A threonine near the end of a helix sat at the centre of this site, with a hydrophobic patch on one side and exposed backbone on the other. It belonged to the target, the molybdopterin synthase sulfur carrier subunit from a TACK group archaeon, and the binder was an antibody Fv. Every structure and every effect on binding described here was computed, not measured.

Target: MMKIKVKFFALIRELAGTKEIEIECREGMKISDLLRELTNTLPDKFREYVFEGSEVSKSLIILVNGKGISEMKGLETELKDSDEIALLPPVSGG

Starting design: VH: QVQLQQPGAELVKPGASVKLSCKASGYTFTNYRVHWVKQRPGHGLEWIGEISSYNGRANYNEKIQKKATLTADKSSSTAFMQLSSLTSEDSAVYYCARKDLTKNDMVWGAGTTVTVSS VL: DILLTQSPAILSVSPGERVSFSCRASQSIDDWVHWYQQRTNGSPRLLIKYATTRMSGIPSRFSGSGSGTDFTLSINSVESEDIANYYCQQNFEPILTFGSGTKLEIK

This is the structural model for those sequences.
Amino acid sequence: MMKIKVKFFALIRELAGTKEIEIECREGMKISDLLRELTNTLPDKFREYVFEGSEVSKSLIILVNGKGISEMKGLETELKDSDEIALLPPVSGG
Amino acid sequence: QVQLQQPGAELVKPGASVKLSCKASGYTFTNYRVHWVKQRPGHGLEWIGEISSYNGRANYNEKIQKKATLTADKSSSTAFMQLSSLTSEDSAVYYCARKDLTKNDMVWGAGTTVTVSS
Amino acid sequence: DILLTQSPAILSVSPGERVSFSCRASQSIDDWVHWYQQRTNGSPRLLIKYATTRMSGIPSRFSGSGSGTDFTLSINSVESEDIANYYCQQNFEPILTFGSGTKLEIK
Repeated sequence: MMKIKVKFFALIRELAGTKEIEIECREGMKISDLLRELTNTLPDKFREYVFEGSEVSKSLIILVNGKGISEMKGLETELKDSDEIALLPPVSGG
Repeated sequence: QVQLQQPGAELVKPGASVKLSCKASGYTFTNYRVHWVKQRPGHGLEWIGEISSYNGRANYNEKIQKKATLTADKSSSTAFMQLSSLTSEDSAVYYCARKDLTKNDMVWGAGTTVTVSS
Repeated sequence: DILLTQSPAILSVSPGERVSFSCRASQSIDDWVHWYQQRTNGSPRLLIKYATTRMSGIPSRFSGSGSGTDFTLSINSVESEDIANYYCQQNFEPILTFGSGTKLEIK
């Protein structure tokens, strides 16, 4: 099992009800899997923000160790032990 | 330590209602949903539904006849399930459960045994 | 909706034997299958997550395999404390679906 830290920022912190959580994940888990676990567990308001219908919200910013997943494999980016994942809302006016 | 406390047994008559409690401790109650699962004697586990303790919204298993109404009380950190119009088919153990992401596991209550008997 | 079919309903084996539990999903759910043990009068206990990942504290005699639609839980040397019902469960969709269960008996 891997240990992953997830940090929630700004509005997402309010929706999650905490600033961070540490999660045990299986090796080979992807960002999409992590989001599924979080939205199946955290309050409904968090799920409603992260997903627009059945798809991950395009305005959600996801960083792996400070690097945006768009610079990686997107939602298919694999997690590694001790990764820090940041979930952020878009900047104002963006 | 995350814990869910349930009363052990309820004896009720057909046609009556019962309200089952699930008292949470060891975590921020409003941060996690609570699931409810039914198990009839000699049968498997059946998901009844879940409730968000944050906003009181419940989602129910649409494949089964609705017997349950789920509620949550933030001030007492307690989730409730009311079962109505009880019949012998409702005699079962009812579990509450909550996901523990830190341990990647479910935390289960010990279950409440409901016996519907004339 | 995803249906989980477990077979057989009852497995009866001698101590030390290898046993396998089958779970089949009605559609592909990748590796989002979880296996639970439930002893008589006990709460369900998670053994295996994501088809193959053994939970901390679970004896190494337990293992899981499979992906897509066909999944297997195995005990390579059954012990008397393994007498229980075993359930597969999925949450690939937000509804928690359980299989019908397989009861393990010791001869």

Binder residues are marked HC (heavy chain) or LC (light chain) and numbered sequentially along each chain; unmarked residues belong to the target. The central threonine was Thr41, and the starting design served as the first working design.

Replacing HC leucine 101 with lysine and LC tyrosine 50 with phenylalanine gave a mutant that underperformed in silico. HC Leu101, in CDR-H3, had rested against Ile21, Ile23, Glu37 and Thr41, while LC Tyr50, in CDR-L2, had leaned on Arg26 and hydrogen-bonded to Glu37. The mutant had no reliable pose. Either a charge in the hydrophobic patch or the missing hydroxyl could have been responsible.

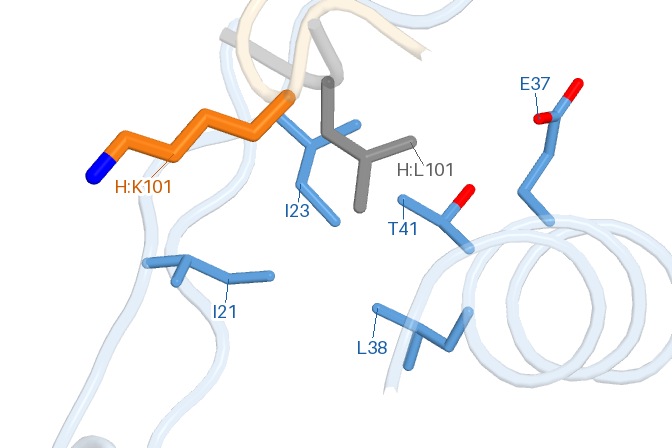
HC leucine 101 to lysine, laid onto the earlier pose near Ile21, Ile23 and Thr41, with the old side chain gray, the new one orange and target residues blue. Throughout, dashed lines are the polar contacts of just the one model drawn; some don't hold up in repeat predictions, and the text doesn't count them.

HC leucine 101 to arginine, made alone, also underperformed the working design. No dependable pose emerged. Although Glu37 offered a possible partner, the largely nonpolar surroundings probably suited leucine better than a long, charged side chain.

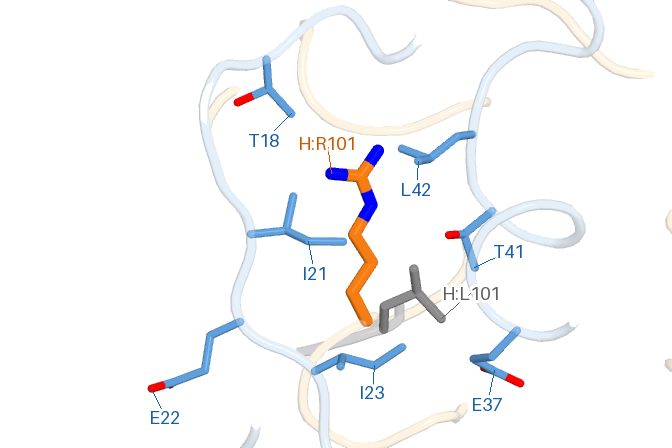
HC leucine 101 to arginine, with Ile21, Ile23, Glu37 and Thr41.

The next mutant combined HC arginine 57 to alanine with HC leucine 101 to histidine, and it underperformed in silico. Alanine could not keep the salt bridge from CDR-H2 to Glu48, and histidine brought a polar ring to the leucine's patch. With the pose uncertain, their effects could not be separated.

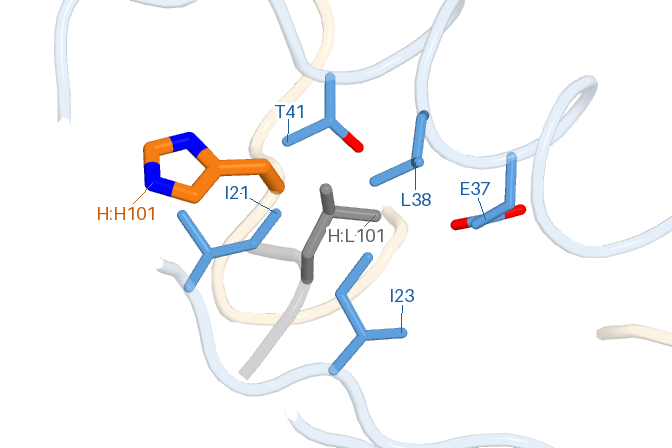
HC leucine 101 to histidine, with Ile21, Ile23, Leu38 and Thr41.

HC serine 52 to proline, together with HC asparagine 104 to aspartate, likewise underperformed. HC Ser52 had only grazed Pro43, and HC Asn104 had brushed Met1, Glu24 and Glu37. Such light contacts explained little, and the mutant was not placed reliably. Proline may have distorted CDR-H2, or aspartate may have been repelled by the glutamates.

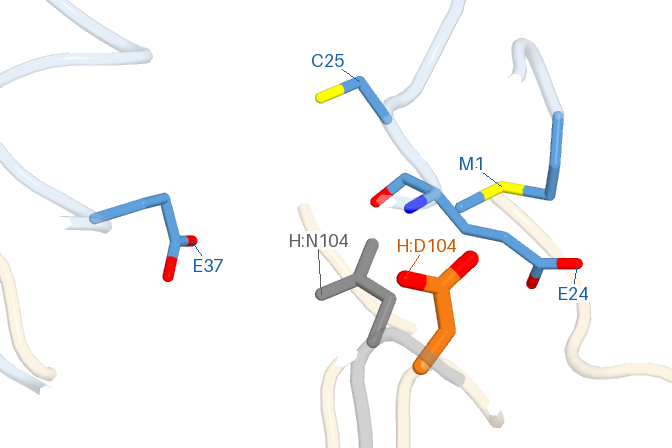
HC asparagine 104 to aspartate, laid onto the earlier pose near Met1, Glu24 and Glu37.

With HC arginine 33 changed to glutamine, the design underperformed in silico. This CDR-H1 arginine had lain against Thr41 and hydrogen-bonded to the backbone of Thr39, Asn40 and Leu42. The mutant lacked a trustworthy pose. Carbonyls at the end of a helix attract positive groups, which a shorter, neutral glutamine could not supply.

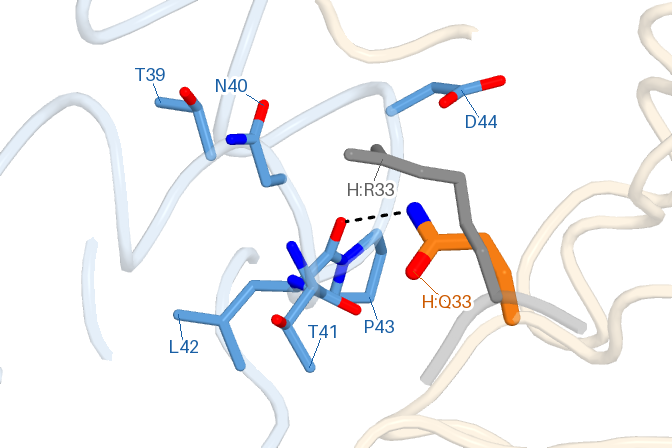
HC arginine 33 to glutamine, with target residues Thr39 through Asp44.

A mutant carrying HC asparagine 31 to tyrosine and HC leucine 101 to tyrosine underperformed as well. HC Asn31, in CDR-H1, had skimmed Ala16, Gly17, Thr18 and Leu42. The pose again became uncertain, perhaps because a bulky ring did not fit at one or both positions.

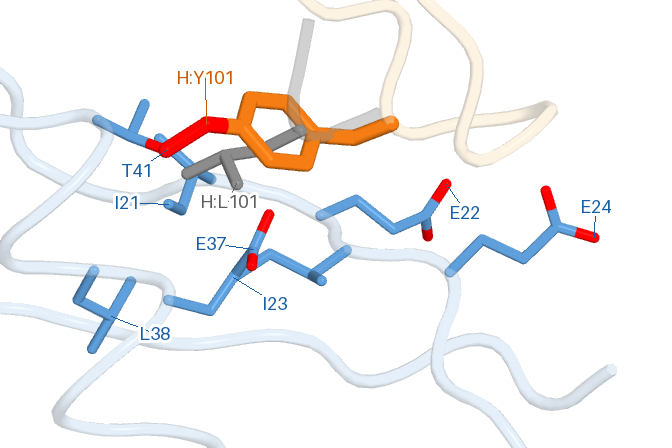
HC leucine 101 to tyrosine, with Ile21, Ile23, Leu38 and Thr41.

HC asparagine 55 to aspartate, paired with HC threonine 102 to asparagine, outperformed the working design in silico and was carried forward. HC Asn55 in CDR-H2 had no stable contact, whereas the aspartate lay against the oppositely charged Lys45. HC Thr102 had hydrogen-bonded to the backbone of Glu22, but the asparagine only brushed Glu22, Ile23 and Glu24. HC Arg33 also lost its bond to Asn40 and came near the like-charged Arg47. These mixed changes did not clearly explain the gain.

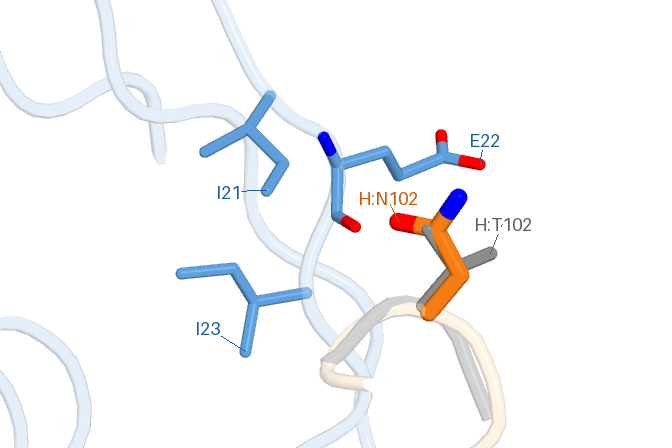
HC threonine 102 to asparagine, with Ile21, Glu22 and Ile23.

Changing HC aspartate 100 to serine produced a mutant that outperformed by a wide margin and became the working design. Neither side chain made steady contact with the target, so the effect was presumably indirect. HC Leu101 gained contact with Leu42 and gave up its backbone hydrogen bond to Glu24, a bond now made by HC Asn102. HC Asp55 left Lys45, and HC Asn104 left Met1. Removing a negative charge may have let CDR-H3 settle differently against this acidic face.

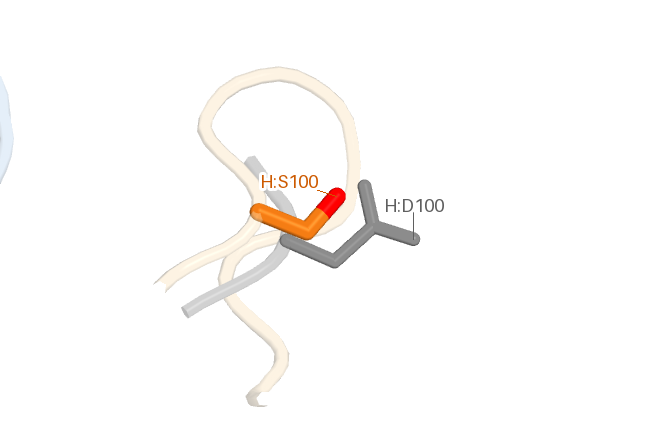
HC aspartate 100 to serine, with no target residue close enough to be drawn.

HC asparagine 102 to serine and LC aspartate 31 to glutamate together underperformed heavily in silico. The serine lost the asparagine's contact with Ile21 and its backbone bond to Glu24. In CDR-L1, the glutamate kept the salt bridge to Arg26, but its extra length brought it near the like-charged Asp33. HC Ser52 and HC Arg57 also lost contacts with Asp44. Either replacement could have contributed.

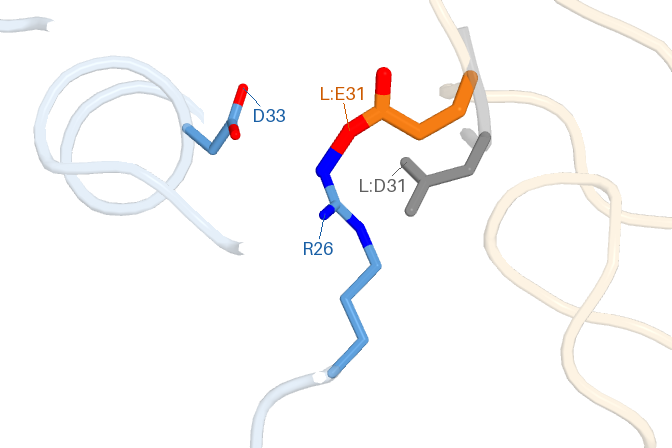
LC aspartate 31 to glutamate, with Arg26 and Asp33.

On its own, LC aspartate 31 to threonine underperformed by a large margin. The salt bridge to Arg26 gave way to a glancing contact, while LC Trp32 stopped packing against Glu37 and HC Arg57 against Asp44. The charge pair apparently helped anchor the light chain.

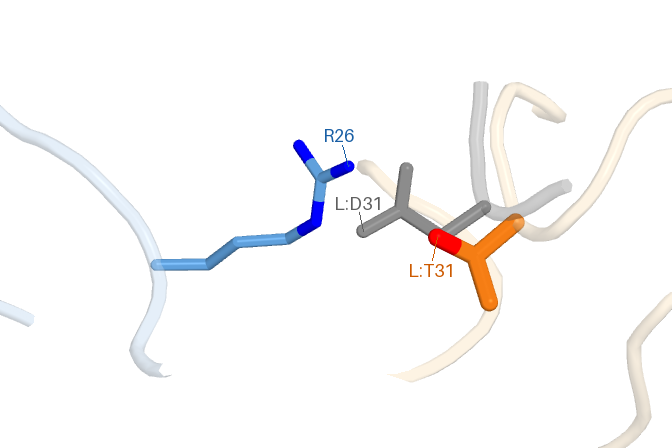
LC aspartate 31 to threonine, with Arg26.

When HC asparagine 102 became arginine, the mutant underperformed in silico. The backbone bond to Glu24 survived, but the contact with Ile21 disappeared, and no salt bridge formed with the nearby glutamates. New contacts from HC Asp55 to Lys45 and HC Asn59 to Asp44 evidently did not compensate.

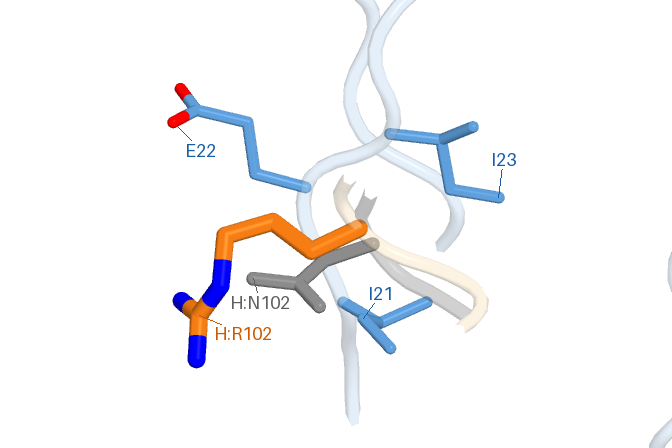
HC asparagine 102 to arginine, with Ile21, Glu22 and Ile23.

HC arginine 33 to alanine, combined with HC arginine 57 to asparagine, strongly underperformed. In the working design both arginines formed salt bridges with Asp44; HC Arg33 also bonded to the backbone of Thr39 and Leu42, and HC Arg57 paired with Glu48. No reliable pose remained, plausibly because two positive charges had been removed from one acidic region.

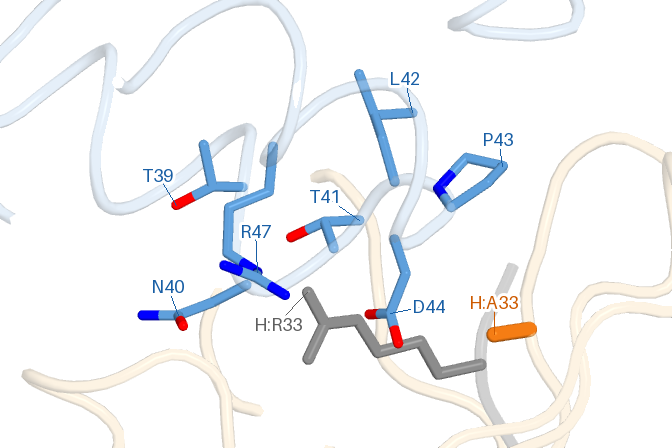
HC arginine 33 to alanine, with Thr39, Leu42, Asp44 and Arg47.

The mutant with HC arginine 33 to lysine and LC phenylalanine 92 to tryptophan outperformed in silico, and both replacements were kept. Lysine preserved the bonds to Thr39 and Asp44, added a backbone bond with Thr41, and lay along Leu42, Pro43 and Asp44 without crowding Arg47. In CDR-L3, tryptophan packed against Arg36 and kept the backbone bond to it, as phenylalanine had. Elsewhere, HC Asn59 gained a hydrogen bond to Asp44 and LC Trp32 one to Asp33. The visible changes centred on the lysine, but neither replacement was tested alone.

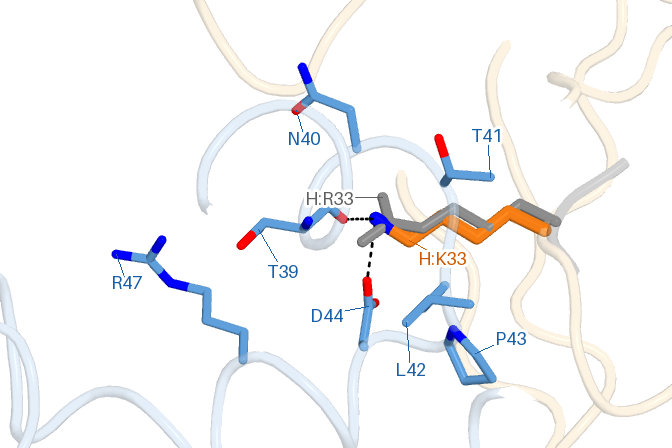
HC arginine 33 to lysine, with Thr39, Thr41, Asp44 and Arg47.

HC tyrosine 32 to lysine underperformed the new working design substantially. The CDR-H1 ring had rested on Thr41, whereas lysine only grazed Thr41 and Ile21. Neighbouring HC Asn31 lost its backbone bonds to Glu14 and Leu15 and its contact with Ala16, although HC Tyr54 made new contacts with Glu14 and Gly17. The ring probably both covered Thr41 and helped position the loop.

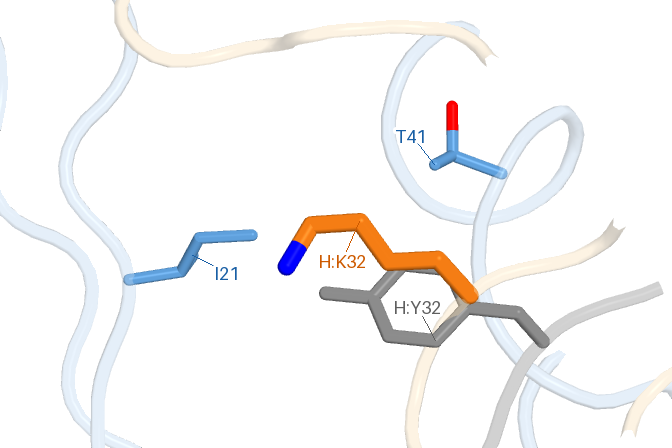
HC tyrosine 32 to lysine, with Ile21 and Thr41.

HC asparagine 31 to lysine with HC tyrosine 32 to valine also underperformed in silico. Valine still packed against Thr41, but lysine lost the asparagine's bonds to the backbone of Glu14 and Leu15. HC Ser52 and HC Tyr54 lost hydrogen bonds to Asp44 and Glu14, respectively. This suggested that a short amide suited HC position 31, though the valine may have shared the cost.

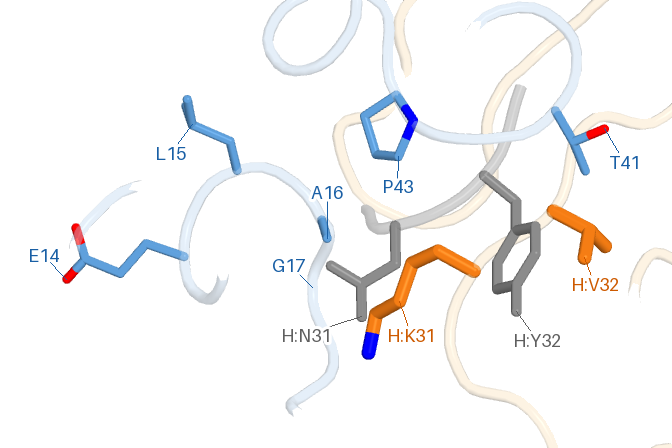
HC asparagine 31 to lysine and HC tyrosine 32 to valine, with Glu14, Leu15, Ala16 and Thr41.

The best design therefore carried HC Lys33, HC Asp55, HC Ser100, HC Asn102 and LC Trp92. It far outperformed the starting design in silico, and its interface was predicted with confidence.

Final design: VH: QVQLQQPGAELVKPGASVKLSCKASGYTFTNYKVHWVKQRPGHGLEWIGEISSYDGRANYNEKIQKKATLTADKSSSTAFMQLSSLTSEDSAVYYCARKSLNKNDMVWGAGTTVTVSS VL: DILLTQSPAILSVSPGERVSFSCRASQSIDDWVHWYQQRTNGSPRLLIKYATTRMSGIPSRFSGSGSGTDFTLSINSVESEDIANYYCQQNWEPILTFGSGTKLEIK

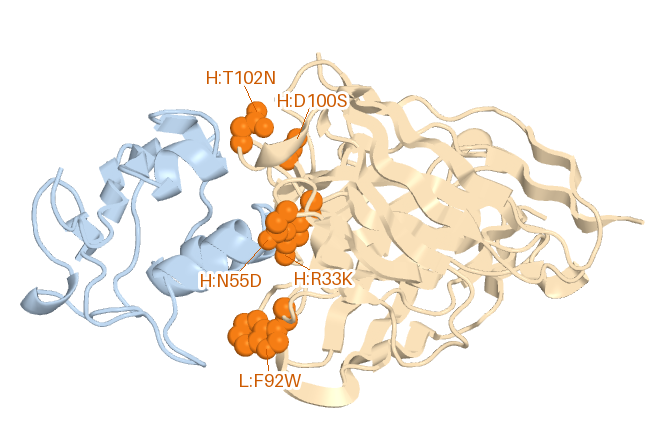
The final complex, with the target pale blue, the binder pale orange and side chains that differ from the start as orange spheres.

Overall, the predictions favored nonpolar cover for the centre of the site: leucine at HC 101 against Ile21, Leu38, Thr41 and Leu42, and tyrosine at HC 32 over Thr41. They favored a positive side chain at HC 33 for the Thr39 backbone and Asp44, with lysine in the best design, and aspartate at LC 31 for Arg26. Asparagines at HC 31 and HC 102 lay along exposed target backbone, and neutral serine was preferred to aspartate at HC 100. HC Arg57 facing Glu48, LC Tyr50 facing Glu37 and an aromatic at LC 92 against Arg36 completed the rim, though none was tested in isolation. The predictions argued against charged or polar-ring side chains at HC 101, lysine at HC 32, arginine at HC 102, and neutralizing either HC 33 or LC 31.